User: What surface does this minibinder cover on the DUF982 domain-containing protein from Mesorhizobium?

Target: MDAEEFGSPIFVKRAPYIVQEIASLADAIDFLSDWPEDQRDLIHQTALQACYDAEDGHKPLSAAHHAFIDFARQVAILEDPISAMQWIAACKKRRA

Starting binder: PLSPEEQKERRKRIRASVKKRLRHLKKMMEQAAGKANLLSEKERKEVGSYLIRELKKILELAKQ

A model of the two together, with the target as the first chain:
């Protein structure tokens, strides 16, 4: 396994009609590390730490997954996975 | 201070991260293009501003 992949990917809103897939620890760490520094609070710190602890083997991957979802929910960017997957699939199909 | 081997590995990790972030940006641009006819003028400006900011972040990372 090249990266620790989540059992179910997390989807987050980035802009109107723009959803980003967070499918792995690497994705989660990149996202959390890019989060604006002046908006980093306890829930952000908890999520980032859980991801690092999962990366080094001190916590299960599911703990990082849960913590990232809690962060995304708290900052109001969490997208429903079914809706997000349907949206992405619709974008790929294009109207013919 | 990083050894030459550690510096090489750091640059390799940065290049991999830039590549991955560009893939994510491409996917987000495809979403915008796939539904461009649904965006209001205000939403088009918001999406454009977001995409430009993300590209700038990638370029700054690539300079390291």
């Amino acid at each position: 396994m090249d990266a620790e992949e989540f059992g179910s990917p997390i989807f987050v809103k980035r802009a109107p009609y723009i959803v980003q897939e967070i499918a792995s620890l690497a994705d989660a760490i990149d996202f959390l590390s890019d989060w604006p520094e002046d908006q980093r609070d306890l829930i952000h710190q908890t999520a980032l730490q859980a991801c690092y602890d999962a990366e080094d083997g001190h916590k299960p991957l599911s703990a990082a997954h849960h913590a990232f979802i809690d962060f995304a929910r708290q900052v109001a960017i969490l997208e429903d996975p079914i809706s997000a997957m349907q949206w992405i699939a619709a974008c790929k199909k294009r109207r013919a | 201070p990083l050894s030459p081997e550690e510096q090489k590995e750091r640059r390799k990790r940065i290049r991999a991260s830039v590549k991955k972030r560009l893939r994510h940006l491409k996917k987000m641009m495809e979403q915008a293009a796939g539904k461009a006819n649904l965006l209001s003028e205000k939403e088009r400006k918001e999406v454009g501003s977001y995409l430009i900011r993300e590209l700038k972040k990638i370029l700054e990372l690539a300079k390291q």

Model: The site spans a strand-and-loop segment, an acidic helix face and the target's C-terminal helix. All structures and outcomes here are computed, with nothing measured at the bench.

User: Call the best design so far the parent. What happens on changing binder glutamate 43 to isoleucine and lysine 57 to alanine?

Model: The starting binder has no reliable placement, so the old contacts are unknown. This mutant is inferior by the score. It cannot be placed either, leaving the drop unexplained.

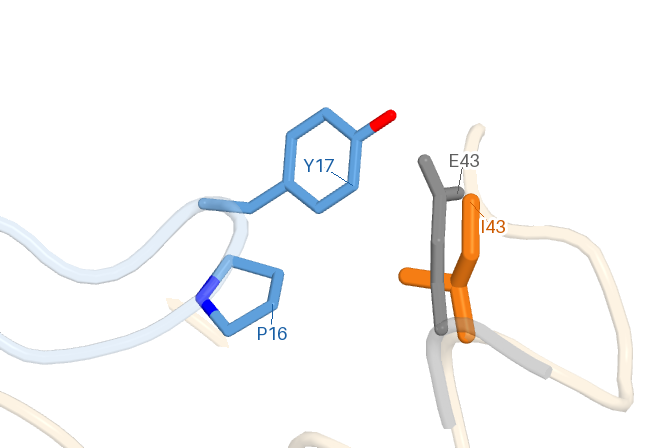
Binder glutamate 43 to isoleucine, with the old side chain gray, the new one orange, and target Pro16 and Tyr17 blue. Here and below, any dashes link polar atoms that lie close in one sampled model; the text counts only contacts that most of the models share.

User: And lysine 20 to arginine?

Model: The lysine's partners are likewise unknown. The mutant is far superior by the score and becomes the parent. Arginine rests against target Ala26 and forms a salt bridge with target Asp30. Both side chains are positive, so arginine's reach and broad hydrogen-bonding tip probably make the difference.

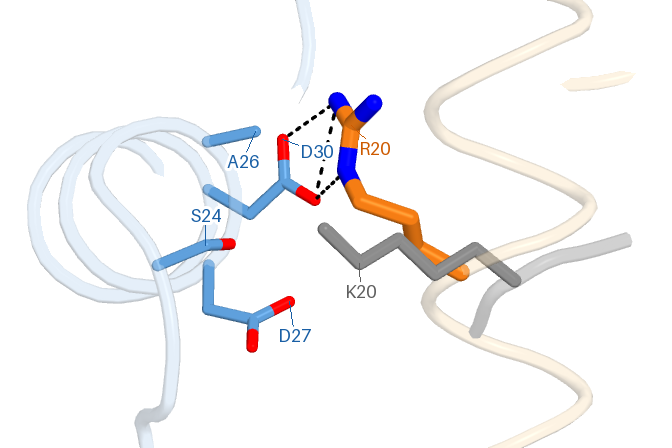
Binder lysine 20 to arginine, with target Ala26, Asp27 and Asp30.

User: What about histidine 24 to arginine with lysine 35 to arginine?

Model: The histidine touches target Gln20 and hydrogen-bonds to Asp27; the lysine lies against target Trp87, Ala90 and Cys91. By the score, the pair is inferior. The Asp27 bond and Ala90 contact disappear, as do links from binder Met28 and Tyr50 to target Arg14. Either arginine may fit poorly.

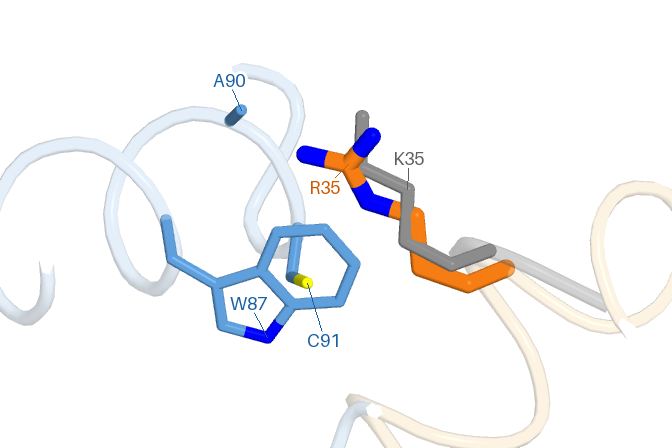
Binder lysine 35 to arginine, with target Trp87, Ala90 and Cys91.

User: Leucine 38 to isoleucine?

Model: The leucine grazes target Tyr17 and Trp87. The score hardly moves, and the parent stays. Isoleucine still brushes Trp87, while binder Glu43 gains contact with Tyr17. Branching probably matters little at so light a contact.

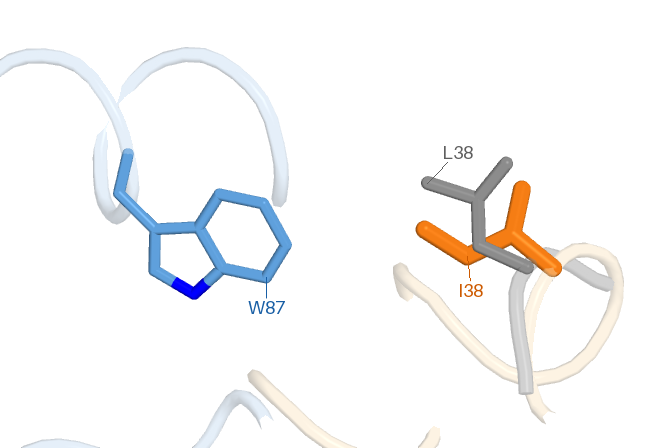
Binder leucine 38 to isoleucine, with target Trp87.

User: Tyrosine 50 to phenylalanine?

Model: The tyrosine sits against target Arg14 and Ala15, hydrogen-bonding to Arg14. This mutant is superior by the score and is carried forward. Phenylalanine keeps both contacts without the bond, suggesting that the ring is what this site needs.

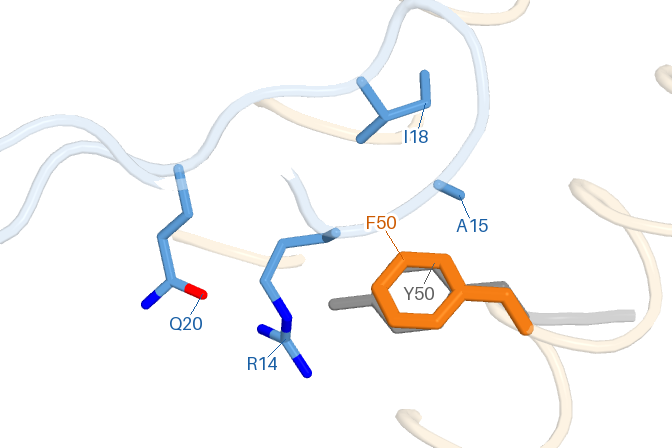
Binder tyrosine 50 to phenylalanine, with target Arg14 and Ala15.

User: Glutamate 30 to aspartate, plus phenylalanine 50 to glutamine?

Model: The glutamate forms a salt bridge with target Arg95, and the ring covers target Arg14 and Ala15. The result is inferior by the score. Aspartate keeps the bridge, but glutamine touches only Ala15. Losing the ring is the likelier cost, even though binder Lys57 trades an unfavorable approach to Arg14 for contact with target Asp34.

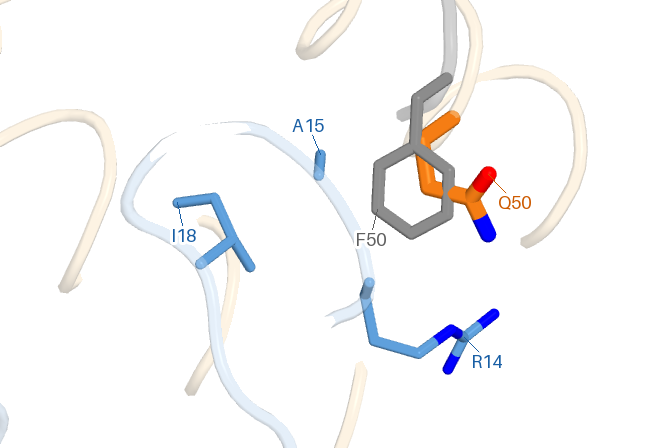
Binder phenylalanine 50 to glutamine, with target Arg14 and Ala15.

User: Methionine 28 to threonine, with glutamate 54 to tryptophan?

Model: The methionine contacts target Arg14 and Ile18; the glutamate pairs with Arg14 while lying near acidic target Asp34. This mutant is far inferior by the score and can no longer be reliably placed. Lost packing, lost charge pairing or tryptophan's bulk could each contribute.

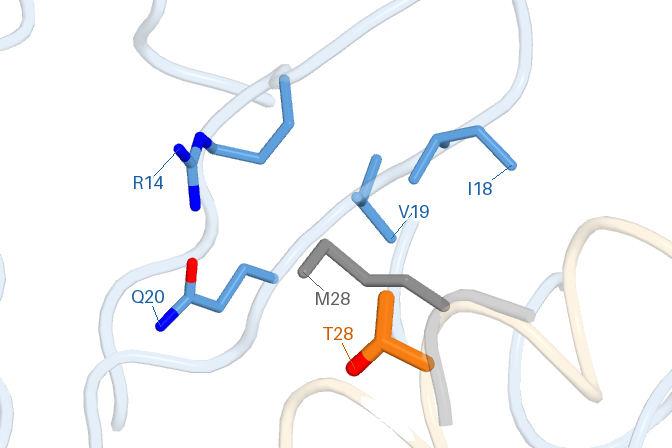
Binder methionine 28 to threonine, overlaid on the parent's pose, with target Arg14 and Ile18.

User: How do lysine 27 to valine and lysine 35 to isoleucine fare?

Model: Lys27 skims target Glu21, and Lys35 leans on target Trp87 and Cys91. Superior by the score, this mutant becomes the parent. Valine grazes target Ile88, and isoleucine nestles against target Tyr17 and Trp87. Binder His24 gains packing against target Asp27, and binder Lys57 a salt bridge to target Asp34. Nonpolar side chains plausibly suit this aromatic and aliphatic patch, though neither change can be credited alone.

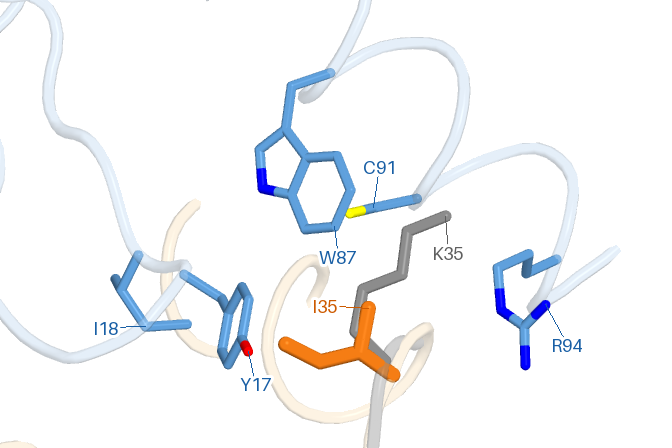
Binder lysine 35 to isoleucine, with target Tyr17, Trp87 and Cys91.

User: Valine 47 to leucine?

Model: The valine meets target Pro16 and Ile18. The mutant is about level by the score and is not kept. Leucine holds only Ile18, and losses elsewhere include binder Lys57's salt bridge. Less repulsion between binder Glu54 and target Asp34 may compensate.

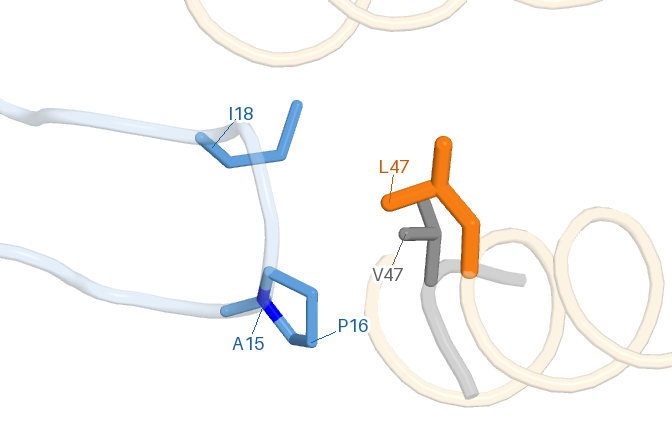
Binder valine 47 to leucine, with target Pro16 and Ile18.

User: Glutamate 30 to aspartate by itself?

Model: In this parent, the glutamate only brushes target Cys91, Lys92 and Arg95. The score is essentially unchanged, so glutamate stays. Aspartate makes a salt bridge to Arg95, perhaps too exposed to help. This supports blaming glutamine in the earlier pair.

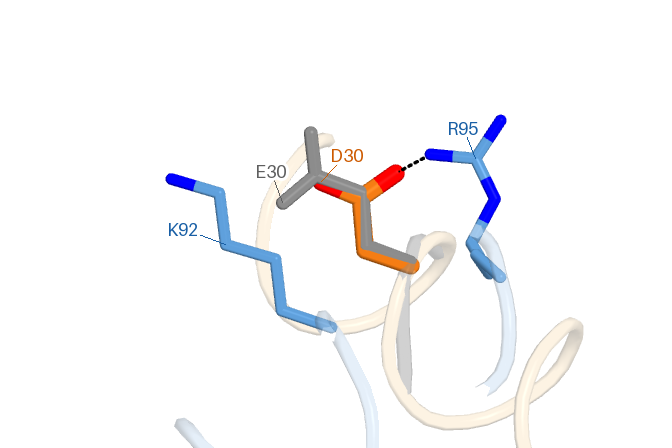
Binder glutamate 30 to aspartate, with target Lys92 and Arg95.

User: Arginine 20 to leucine and arginine 21 to asparagine?

Model: These arginines form salt bridges with target Asp30 and Asp34, respectively. The score marks the mutant as inferior. Leucine contacts target Ala26, Asp27 and Asp30, and asparagine hydrogen-bonds to that same Asp30. Neutral contacts apparently cannot replace charge pairing on this acidic face.

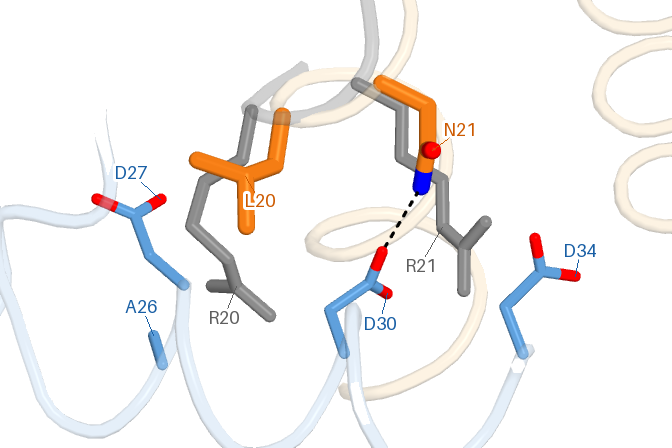
Binder arginine 20 to leucine and arginine 21 to asparagine, with target Ala26, Asp27, Asp30 and Asp34.

User: Arginine 23 to leucine?

Model: This arginine just reaches target Asp27. Mutant and parent are comparable by the score, and the parent remains. Leucine finds no lasting partner, suggesting a peripheral position.

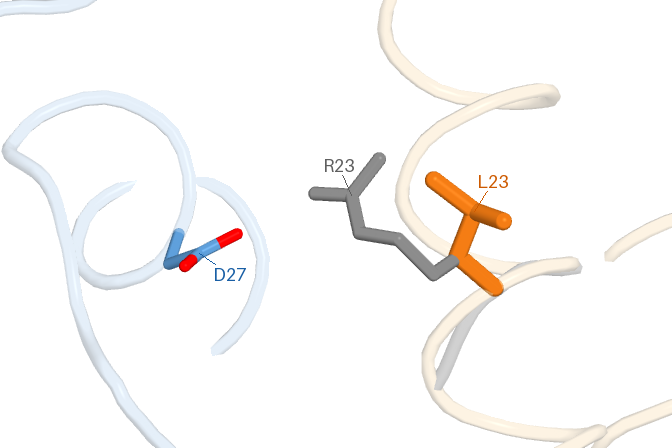
Binder arginine 23 to leucine, with target Asp27.

User: Methionine 28 to isoleucine, alongside glycine 34 to tryptophan?

Model: The methionine touches target Arg14 and Ile18, while the glycine's backbone hydrogen-bonds to target Arg94. It is roughly a tie by the score, so neither change is kept. Isoleucine retains Ile18, and tryptophan spreads over target Trp87, Cys91 and Arg94 without the backbone bond. Gains and losses may cancel.

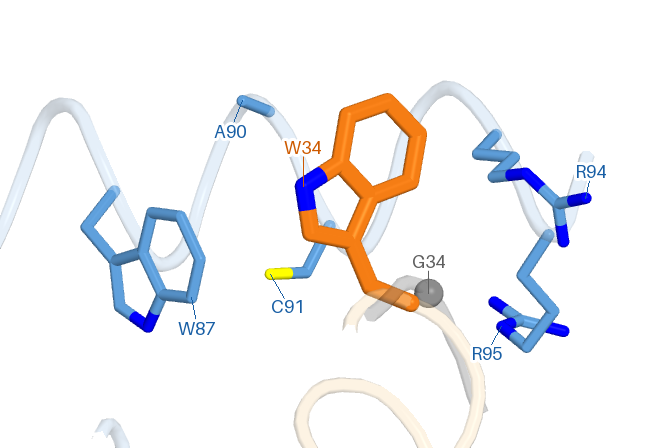
Binder glycine 34 to tryptophan, with target Trp87, Cys91 and Arg94.

User: Valine 47 to isoleucine?

Model: The valine rests on target Pro16 and Ile18. With little difference by the score, the parent stands. Isoleucine keeps both partners, so the extra carbon seems merely tolerated.

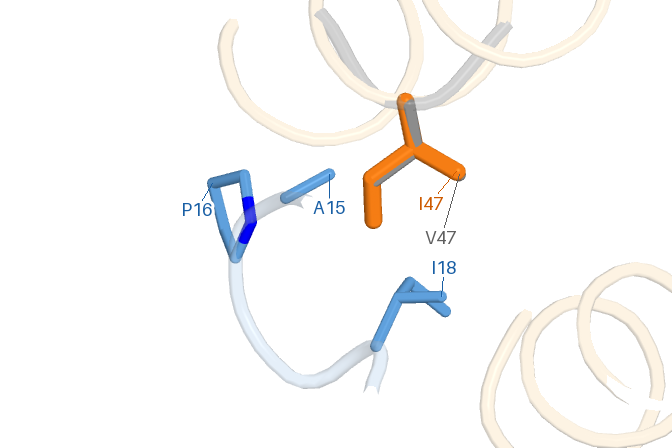
Binder valine 47 to isoleucine, with target Pro16 and Ile18.

User: Arginine 21 to glutamate, with leucine 39 to arginine?

Model: The arginine touches target Asp30 and pairs with Asp34; the leucine contacts target Tyr17. This combination is inferior by the score. Arg39 keeps the tyrosine contact, but the glutamate loses the bridge and brings negative charge beside target Asp30. The charge reversal is the likelier cause, though it is not isolated.

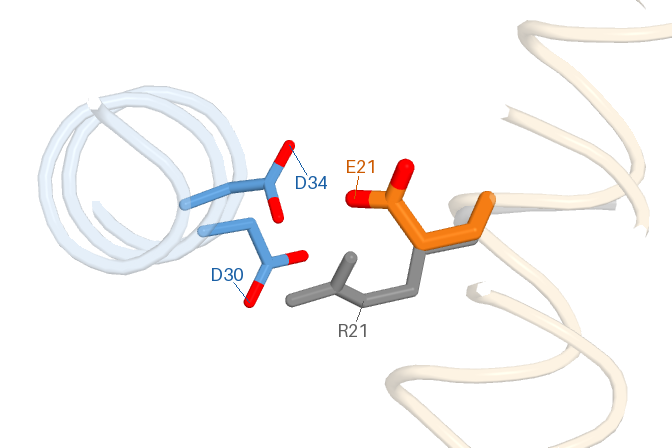
Binder arginine 21 to glutamate, with target Asp30 and Asp34.

User: Glutamate 43 to methionine?

Model: The glutamate lies against target Tyr17. The mutant is about even by the score and is set aside. Methionine touches target Pro16 instead, apparently an equal trade.

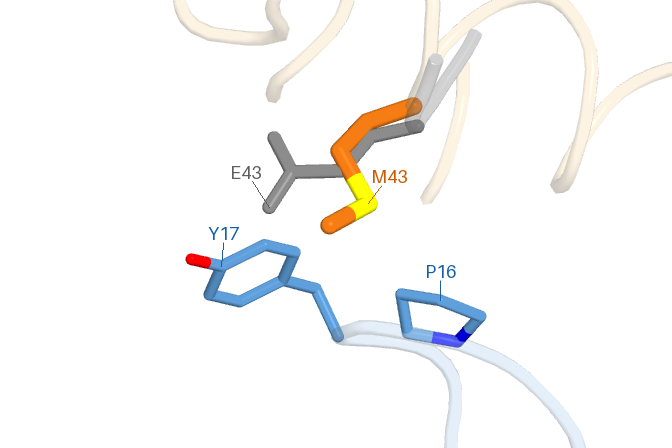
Binder glutamate 43 to methionine, with target Pro16 and Tyr17.

User: Which design is best overall?

Model: The one carrying lysine 20 to arginine, lysine 27 to valine, lysine 35 to isoleucine and tyrosine 50 to phenylalanine. It is far superior to the start by the score, with a confidently predicted interface.

Final binder: PLSPEEQKERRKRIRASVKRRLRHLKVMMEQAAGIANLLSEKERKEVGSFLIRELKKILELAKQ

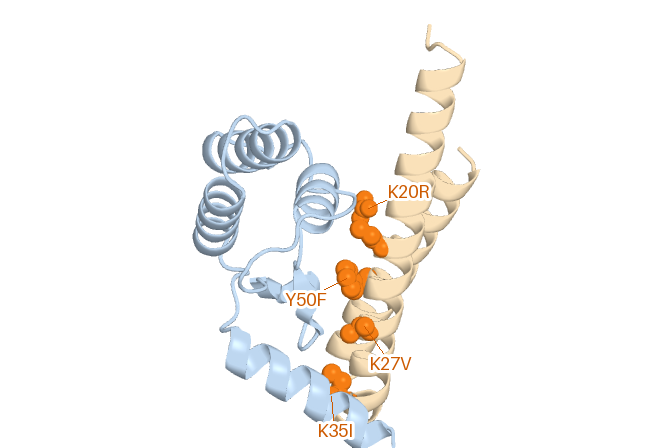
The final complex, with the target pale blue, the binder pale orange and side chains differing from the start as orange spheres.

User: What does this target want from a binder?

Model: The predictions favor arginines at binder positions 20 and 21, facing target Asp30 and Asp34, with the clearest evidence at 20. They favor phenylalanine at 50 against target Arg14 and Ala15, and nonpolar side chains jointly at 27 and 35, near target Ile88, Tyr17 and Trp87. Binder His24, a sizable nonpolar residue at 28 and Glu54 look worth keeping, though that evidence comes from paired changes.

Binder positions 23, 30, 38, 43 and 47 tolerate the single changes tried, without gain. The predictions argue against removing the salt bridges to the acidic helix, placing negative charge at binder position 21, or stripping away the contacts around target Arg14.